Redesigning a minibinder against a YbaK domain protein from Thomasclavelia

Target, a YbaK/aminoacyl-tRNA synthetase-associated domain-containing protein: MEVIEKVLTRLDNLNIDYQLIKHKPVYTINEINQINEIDISFVLKNLFLTDDKKQHYYLVLLKNDQQLDLKKLRKVLKSRRLTFASEEDLNKYLGLKKGAVSPLGILNDHDKIVDVIIDKEIEKMIKIGIHPNINTATIYLSFTDLLKVIESNGNRHCFIELNDNGI

Starting binder, 86 residues: HSGLKLTFVDDDEQVLAEMEQMSPLDILIRVAKFMKALAKFISKKEMARINELLAALEEKLKKGEDPGKAYLDLYKYMRSLYRRLQ

The two are predicted to dock like this:
Amino acid sequence: MEVIEKVLTRLDNLNIDYQLIKHKPVYTINEINQINEIDISFVLKNLFLTDDKKQHYYLVLLKNDQQLDLKKLRKVLKSRRLTFASEEDLNKYLGLKKGAVSPLGILNDHDKIVDVIIDKEIEKMIKIGIHPNINTATIYLSFTDLLKVIESNGNRHCFIELNDNGI
Amino acid sequence: HSGLKLTFVDDDEQVLAEMEQMSPLDILIRVAKFMKALAKFISKKEMARINELLAALEEKLKKGEDPGKAYLDLYKYMRSLYRRLQ
Repeated sequence: MEVIEKVLTRLDNLNIDYQLIKHKPVYTINEINQINEIDISFVLKNLFLTDDKKQHYYLVLLKNDQQLDLKKLRKVLKSRRLTFASEEDLNKYLGLKKGAVSPLGILNDHDKIVDVIIDKEIEKMIKIGIHPNINTATIYLSFTDLLKVIESNGNRHCFIELNDNGI
Repeated sequence: HSGLKLTFVDDDEQVLAEMEQMSPLDILIRVAKFMKALAKFISKKEMARINELLAALEEKLKKGEDPGKAYLDLYKYMRSLYRRLQ
């Protein structure tokens, strides 16, 4: 489908300087070695969460090697108990499928119901890699431009410190 | 061991729920980073076991089948190695 083209058009309209890398589907670690290792190190982990009453939705952005500690995040956000949002909610609010969660899905959140939660360690990254909802492409852009996307859509965001263990 | 710092979650259901939101590439990047970090501190036999579990995961990913059990088996084995090294 044309999800990629729609995303790229919106990035172009925001004057974002992104780099698109197309690659083969990756199913083995040996195949990862065919992709520039520096580019892989910038790929974010993106997790879509909700609370136990489905009253609030959070898109959490982490470095890829971090594990999300839901109990710590609950305390930091002062939220109810957190869970991973369903594939139905991913589609409904972000226009995404499981296995392809991406902060660029925020552009589909017309009601601005998703709060973006950003691990502060991401600010230190010289560039950020994200999926455009497929396993055959990666988009690279600056952290500043990622914030521009979030702010242009009008969603709230905040920075958090997860411990280095990322529980 | 002071040079080994990884993050593992004990709740198996949370491990699987997180994995379901990750692309095959995301899953493999995490596994590769865990393996690289562990490689210096584990035996050849332990690394061979990791590679067996990894092959099972990769086969599921290639076939488009549910990778959950294979991922969890690999994750739990690496977690057990990490806990022993602490």

The site included a target stretch from V26 to I32, strand residues K45 to F48 and F84, a loop from N64 to D69, and another around G99. The binder met it mainly with its first two helices. All structures were computed, and the binding outcomes were judged from those models without any measurement.

Each candidate was made from the best design so far, the incumbent, and compared with it. Replacements always refer to binder residues.

The first candidate was A17G+L25M. Binder A17 in helix 1 rested on target F84, and L25 in helix 2 on target V26 and I32. With these replacements, predicted affinity held. Glycine only grazed F84, while methionine traded I32 for target H23, I38 and H131. Both positions appeared tolerant, although a gain and a loss could have cancelled.

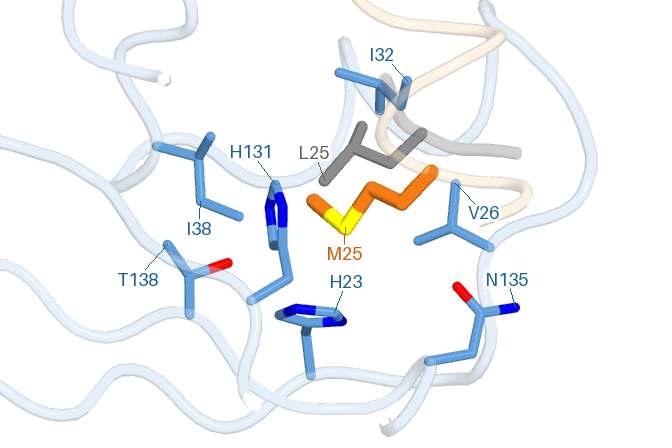
L25M near target V26, I32, I38 and H131, with the old side chain gray, the new one orange and target residues blue. Each close-up shows one of several predicted models, with close polar atoms joined by dashes; some don't hold up in repeat predictions, and the text doesn't count them.

In E18R+L54A, the original helix 1 glutamate formed a salt bridge with target K45, hydrogen-bonded to Q67 and lay against L47 and F84. Binder L54 in helix 3 touched target I29. Binding was predicted to be poorer. Arginine kept L47 and F84 but lost both polar links, and alanine hardly reached I29. A positive charge beside target K45 was a plausible cause, as was the thinner hydrophobic cover.

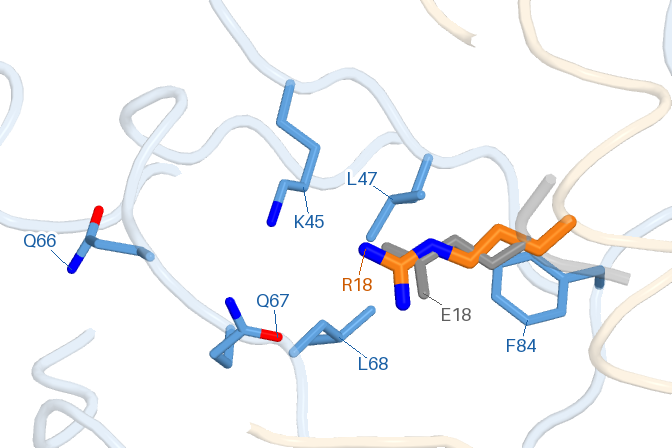
E18R with target K45, L47, Q67 and F84.

A17L+E20Q changed the alanine on target F84 and a helix 1 glutamate whose backbone bonded to that of target G99. The models rated it probably indistinguishable from the incumbent. Leucine still touched F84, and glutamine kept the bond, as expected for one that uses only main-chain atoms.

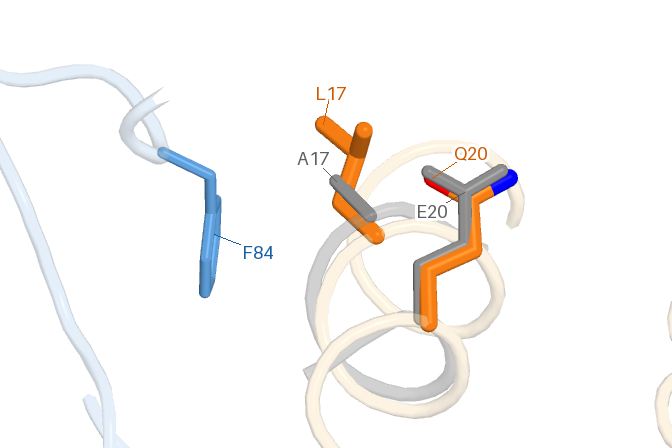
A17L and E20Q with target F84.

Next came S23L+L28Q. Binder S23, in the loop before helix 2, hydrogen-bonded to target G99 and H131, while L28 in that helix nestled against target V26 through I29. The predicted outcome was a loss of affinity. The new leucine kept the G99 backbone bond and lay against H131 without bonding to it. Glutamine bonded to the Y27 backbone and reached I32 but left V26. A polar amide probably suited this largely hydrophobic patch poorly, though either replacement could have been responsible.

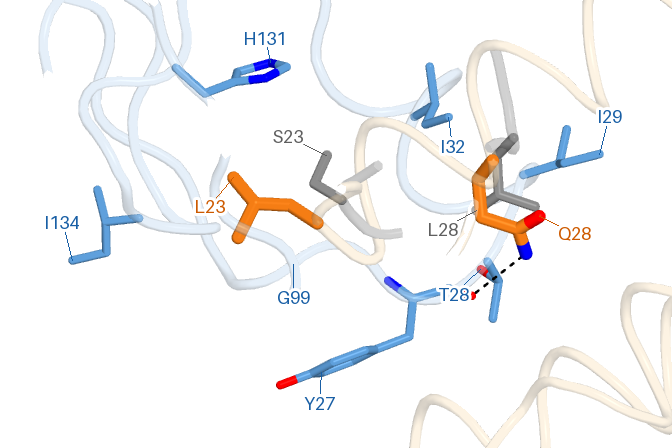
S23L and L28Q with target Y27, I29, I32, G99 and H131.

A32F+L54W enlarged two residues, in helices 2 and 3, that both touched target I29. As a result, computed affinity decreased. Both rings met I29, and phenylalanine also reached target I40, but binder L28 and V31 lost their hold on I29. The added bulk may have crowded out an existing fit.

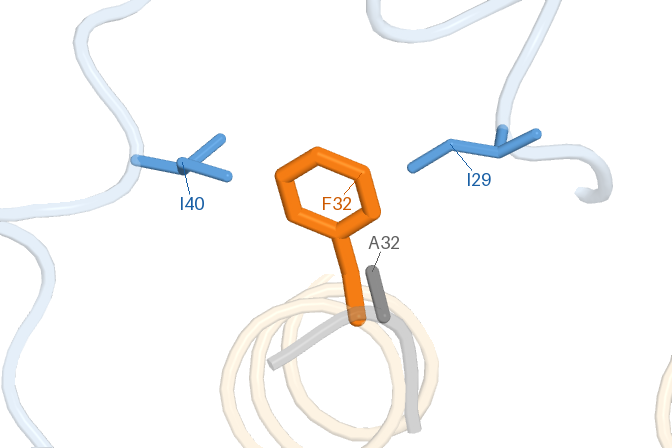
A32F with target I29 and I40.

T7I+E58K replaced a threonine in the N-terminal loop, lying on target Q67, and a helix 3 glutamate that touched target T28 and hydrogen-bonded to the I29 backbone. Binding was expected to be poorer. Isoleucine kept Q67, but lysine lost the hydrogen bond, and binder L28 and V31 again left target I29. Unlike a carboxylate, lysine cannot accept a bond from a backbone NH, which may explain the result.

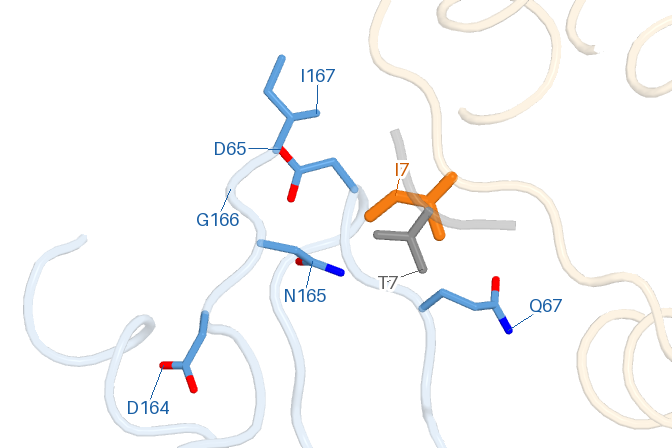
T7I near target D65, Q67 and N165.

T7Q+I29M revisited that threonine and changed binder I29, which sat in helix 2 against target I40, V43 and N64. Predicted binding was probably no different from the incumbent's. Glutamine stayed on Q67, and methionine kept I40 and V43 while leaving N64. A flexible hydrophobic side chain apparently served about as well as a branched one.

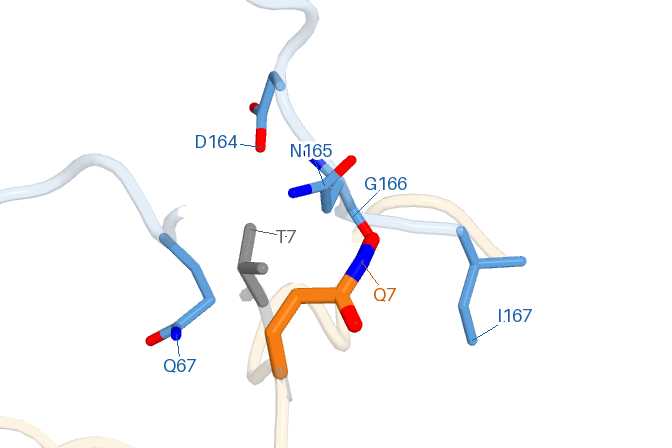
T7Q near target Q67 and N165.

E18K+Q21N altered the partner of target K45 along with binder Q21 in helix 1, which bonded to the target backbone at F48 and A85 and lay against F48, F84 and V101. The prediction was a large loss of affinity. Lysine retained only F84. Asparagine, one carbon shorter than glutamine, kept the F48 bond and V101 but missed A85 and F84. Binder Q14 also left target L68 and L70. Charge reversal and shorter reach probably combined to loosen helix 1.

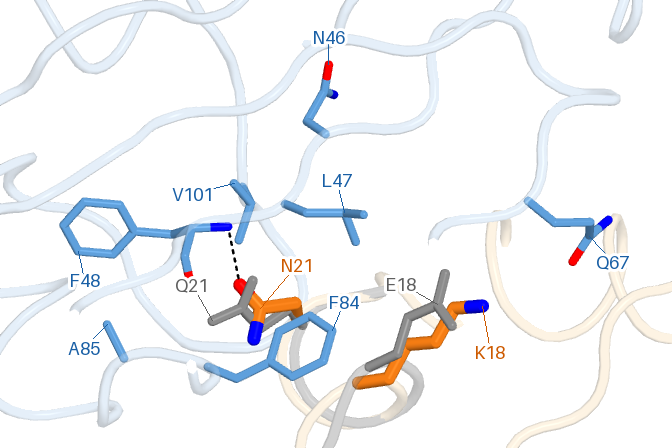
E18K and Q21N with target L47, F48, F84, A85 and V101.

In V9I+F34R, the loop valine touched target Q67, and the helix 2 phenylalanine had no consistent target contact. With this pair, predicted affinity increased, and the candidate became the incumbent. Isoleucine stayed on Q67, arginine brushed it, and binder R30 gained a bond to the target Q66 backbone. Exchanging an unused hydrophobic ring for a positive charge near the loop carrying target D65 may have helped, but these small contact changes did not clearly explain the gain.

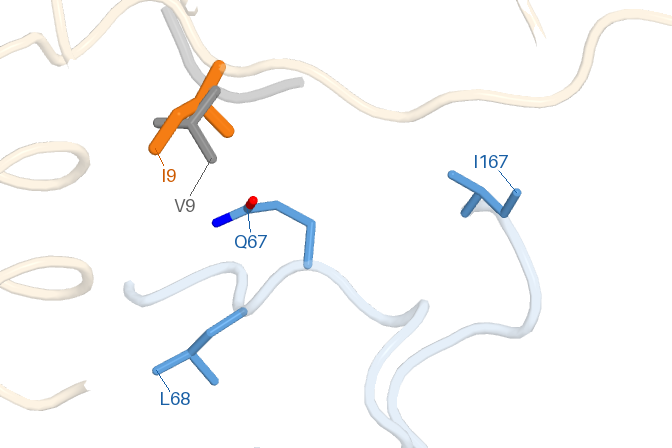
V9I with target Q67, L68 and I167.

Q14E+R30F followed. Binder Q14 in helix 1 bonded to the target L68 backbone and touched L70 and F84. Binder R30 in helix 2 bonded to target N64, Q66 and Q67 but sat near the like charge of K45. Binding was predicted to be better, and this candidate took over as incumbent. Glutamate bonded to the L70 backbone, despite lying near acidic D69, and phenylalanine settled against D65 and Q67. Binder E18 gained packing against target K45 and a bond to the L68 backbone. Relief of repulsion at K45 was a reasonable explanation, though neither replacement was tested alone.

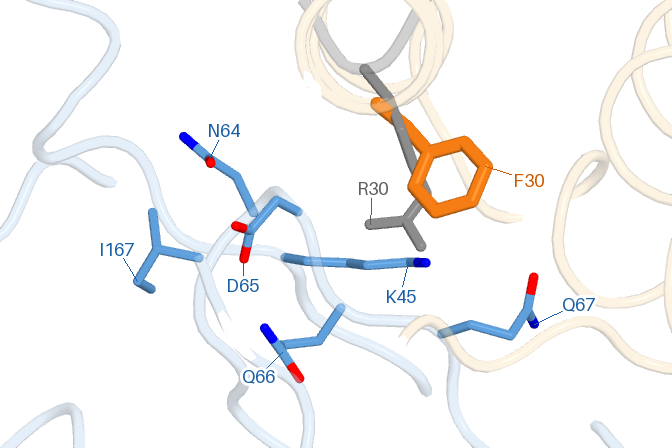
R30F with target K45, N64, D65 and Q67.

E14D+R34Y changed two of the new residues, which in the incumbent bonded to the target backbone at L70 and D65, respectively. The models marked it as probably looser. Both bonds vanished, leaving only glancing contacts, and binder E18 lost its bond to target L68. Aspartate carried the same charge but was probably too short, and tyrosine did not substitute for arginine as a donor.

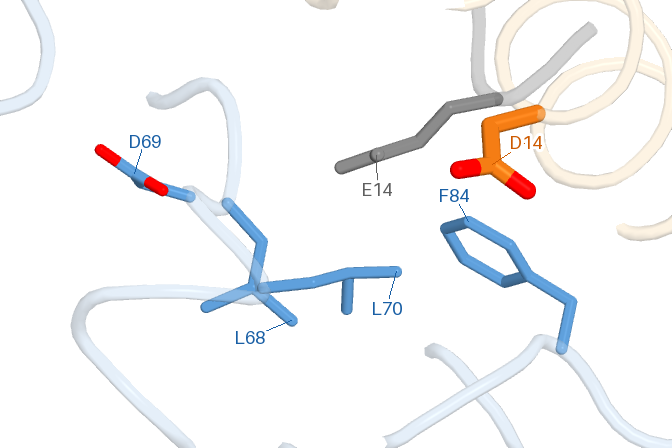
E14D with target L68, D69, L70 and F84.

Q21F+L28G replaced the glutamine anchored to target F48 and A85 and the leucine spanning target V26 to I32. The computed outcome was a steep loss of affinity. Phenylalanine spread to target L90 and K98 but made neither backbone bond, while glycine scarcely touched I29 and I32. Extra packing apparently could not offset the missing bonds and a vacated hydrophobic patch.

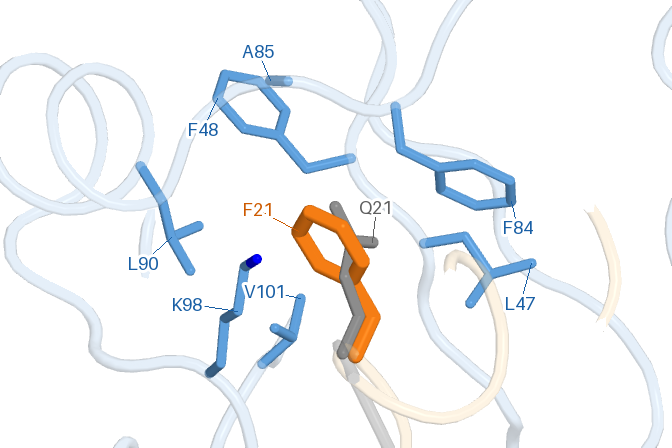
Q21F with target F48, F84, A85, L90, K98 and V101.

S23H+F30Y changed a serine that now only skimmed target G99, H131 and N135, and the ring lying on target D65 and Q67. As a result, modelled affinity fell. Histidine met H131 and N135 and bonded to the I134 backbone, while tyrosine bonded to Q67 but left D65. Binder K33 also gained a salt bridge with target D65. The contacts did not explain the decline, although both larger residues tried at position 23 appeared in candidates predicted to be weaker.

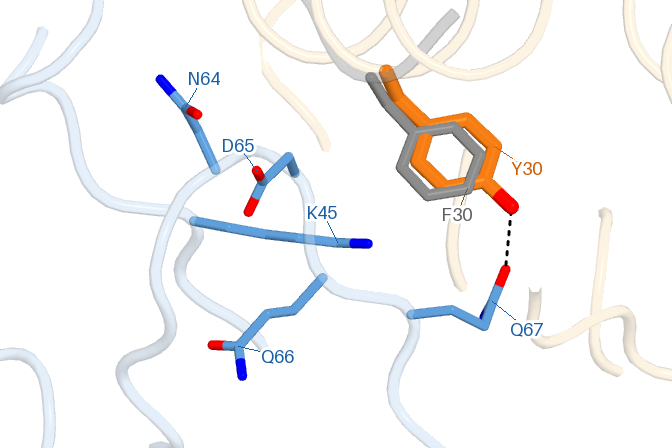
F30Y with target K45, D65 and Q67.

I9V+K62A restored valine where isoleucine touched target Q67 and D69, and shortened a helix 3 lysine resting on target Y27. Binding was expected to be comparable. Valine lost D69, and alanine still met Y27. This hinted that the earlier gain owed more to F34R than to V9I, although the surrounding sequence had changed.

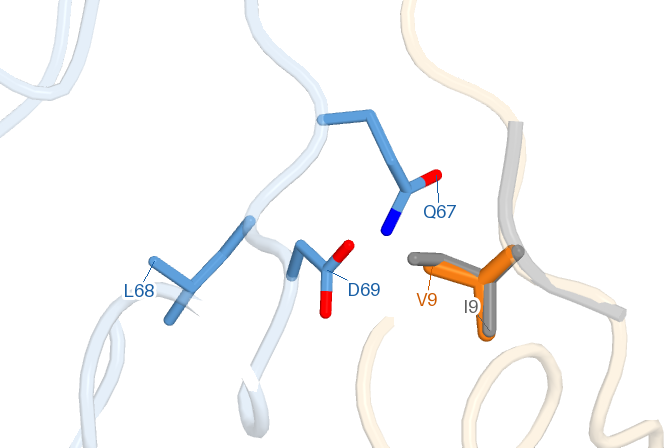
I9V with target Q67, L68 and D69.

In E20K+A32E, the original glutamate by now formed a salt bridge with target K98 alongside its G99 backbone bond, and the alanine touched target I29. The prediction was probably indistinguishable from the incumbent's. Lysine lost K98 but kept G99, while the new glutamate stayed on I29 and bonded to target N33. The salt bridge seemed dispensable, unless that new bond compensated.

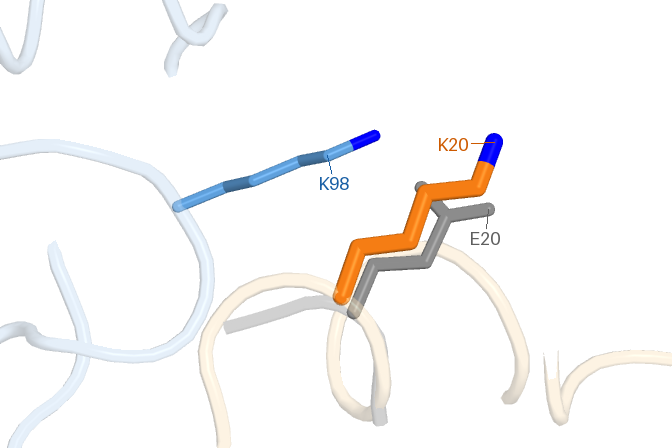
E20K with target K98.

K5H+L6K lay in the N-terminal loop, where K5 touched target N165 and L6 had no lasting partner. No change in affinity was predicted. Both new residues only grazed target D164, and the lysine also D65, suggesting that this edge contributed little.

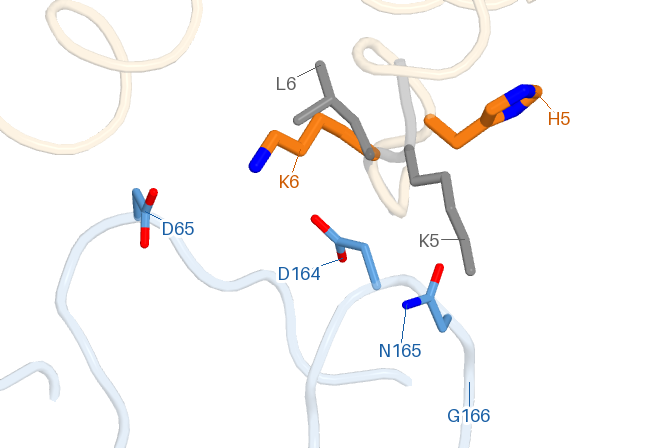
K5H and L6K with target D65, D164 and N165.

L28K+E58R changed the leucine and glutamate that together held the target around T28 and I29. With these replacements, predicted affinity dropped sharply. Lysine kept only I29, arginine made no sustained contact, and binder E20 and Q21 lost target G99 and V101, respectively. Losing both hydrophobic cover and a hydrogen-bond acceptor probably unseated the binder.

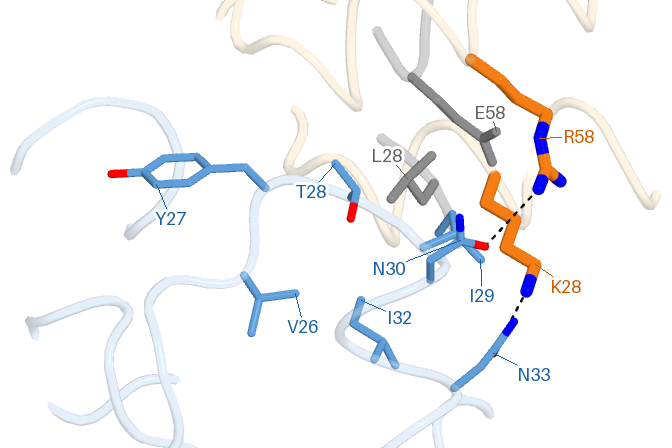
L28K and E58R with target V26, Y27, T28, I29 and I32.

P24I+L25E altered the start of helix 2, where proline touched target Y27 and leucine touched target V26 and I32. Binding was predicted to be comparable. Isoleucine kept Y27, and glutamate kept V26 while exchanging I32 for I40. Tolerance of both methionine and glutamate suggested that position 25 was not tightly enclosed.

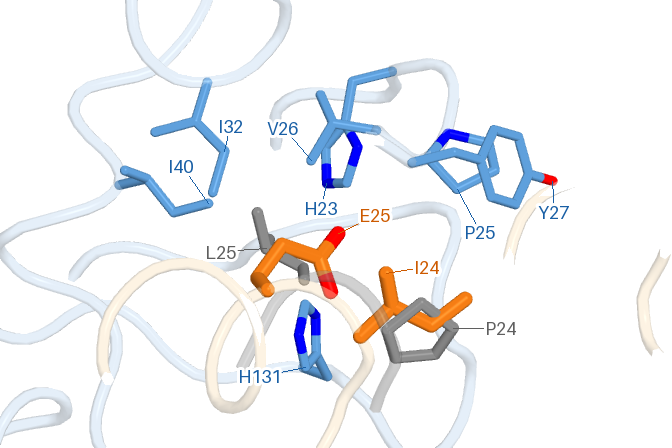
P24I and L25E with target V26, Y27, I32 and I40.

The best design overall carried V9I+Q14E+R30F+F34R. It had a confidently modelled interface and was predicted to bind far better than the start.

Final binder: HSGLKLTFIDDDEEVLAEMEQMSPLDILIFVAKRMKALAKFISKKEMARINELLAALEEKLKKGEDPGKAYLDLYKYMRSLYRRLQ

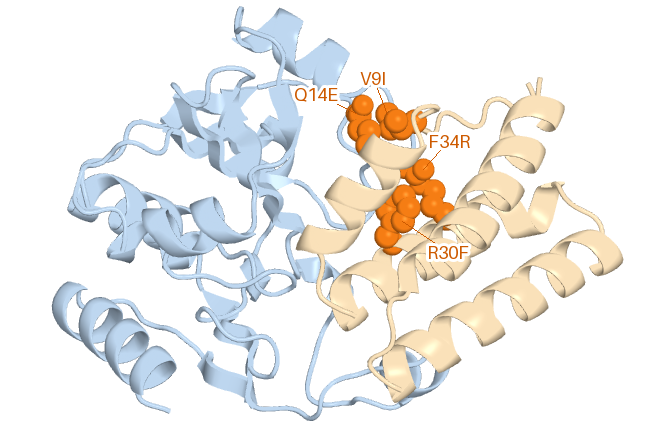
The whole final complex, with the target pale blue, the binder pale orange and side chains that differ from the start as orange spheres.

Because replacements came in pairs, the preferences at single positions remained inferences. In helix 1, the predictions favored E18 against target K45, Q21 with the reach to bond to the F48 and A85 backbone, and glutamate at 14 for the L70 backbone. Around target I29, they favored hydrophobic L28, a medium-sized L54 and E58 as a hydrogen-bond acceptor. Along the target D65 to Q67 loop, they favored F30 and R34. Binder positions 5, 6, 9, 17, 20, 24, 25 and 62 appeared forgiving.

The predictions argued against positive charge at binder positions 18 and 58, shortened side chains at 14 and 21, polar residues or glycine at 28, bulk at 23, and large rings at 32 and 54 together. Overall, they favored preserving the bonds to the target's backbone and the close fit around its I29 over simply adding contacts.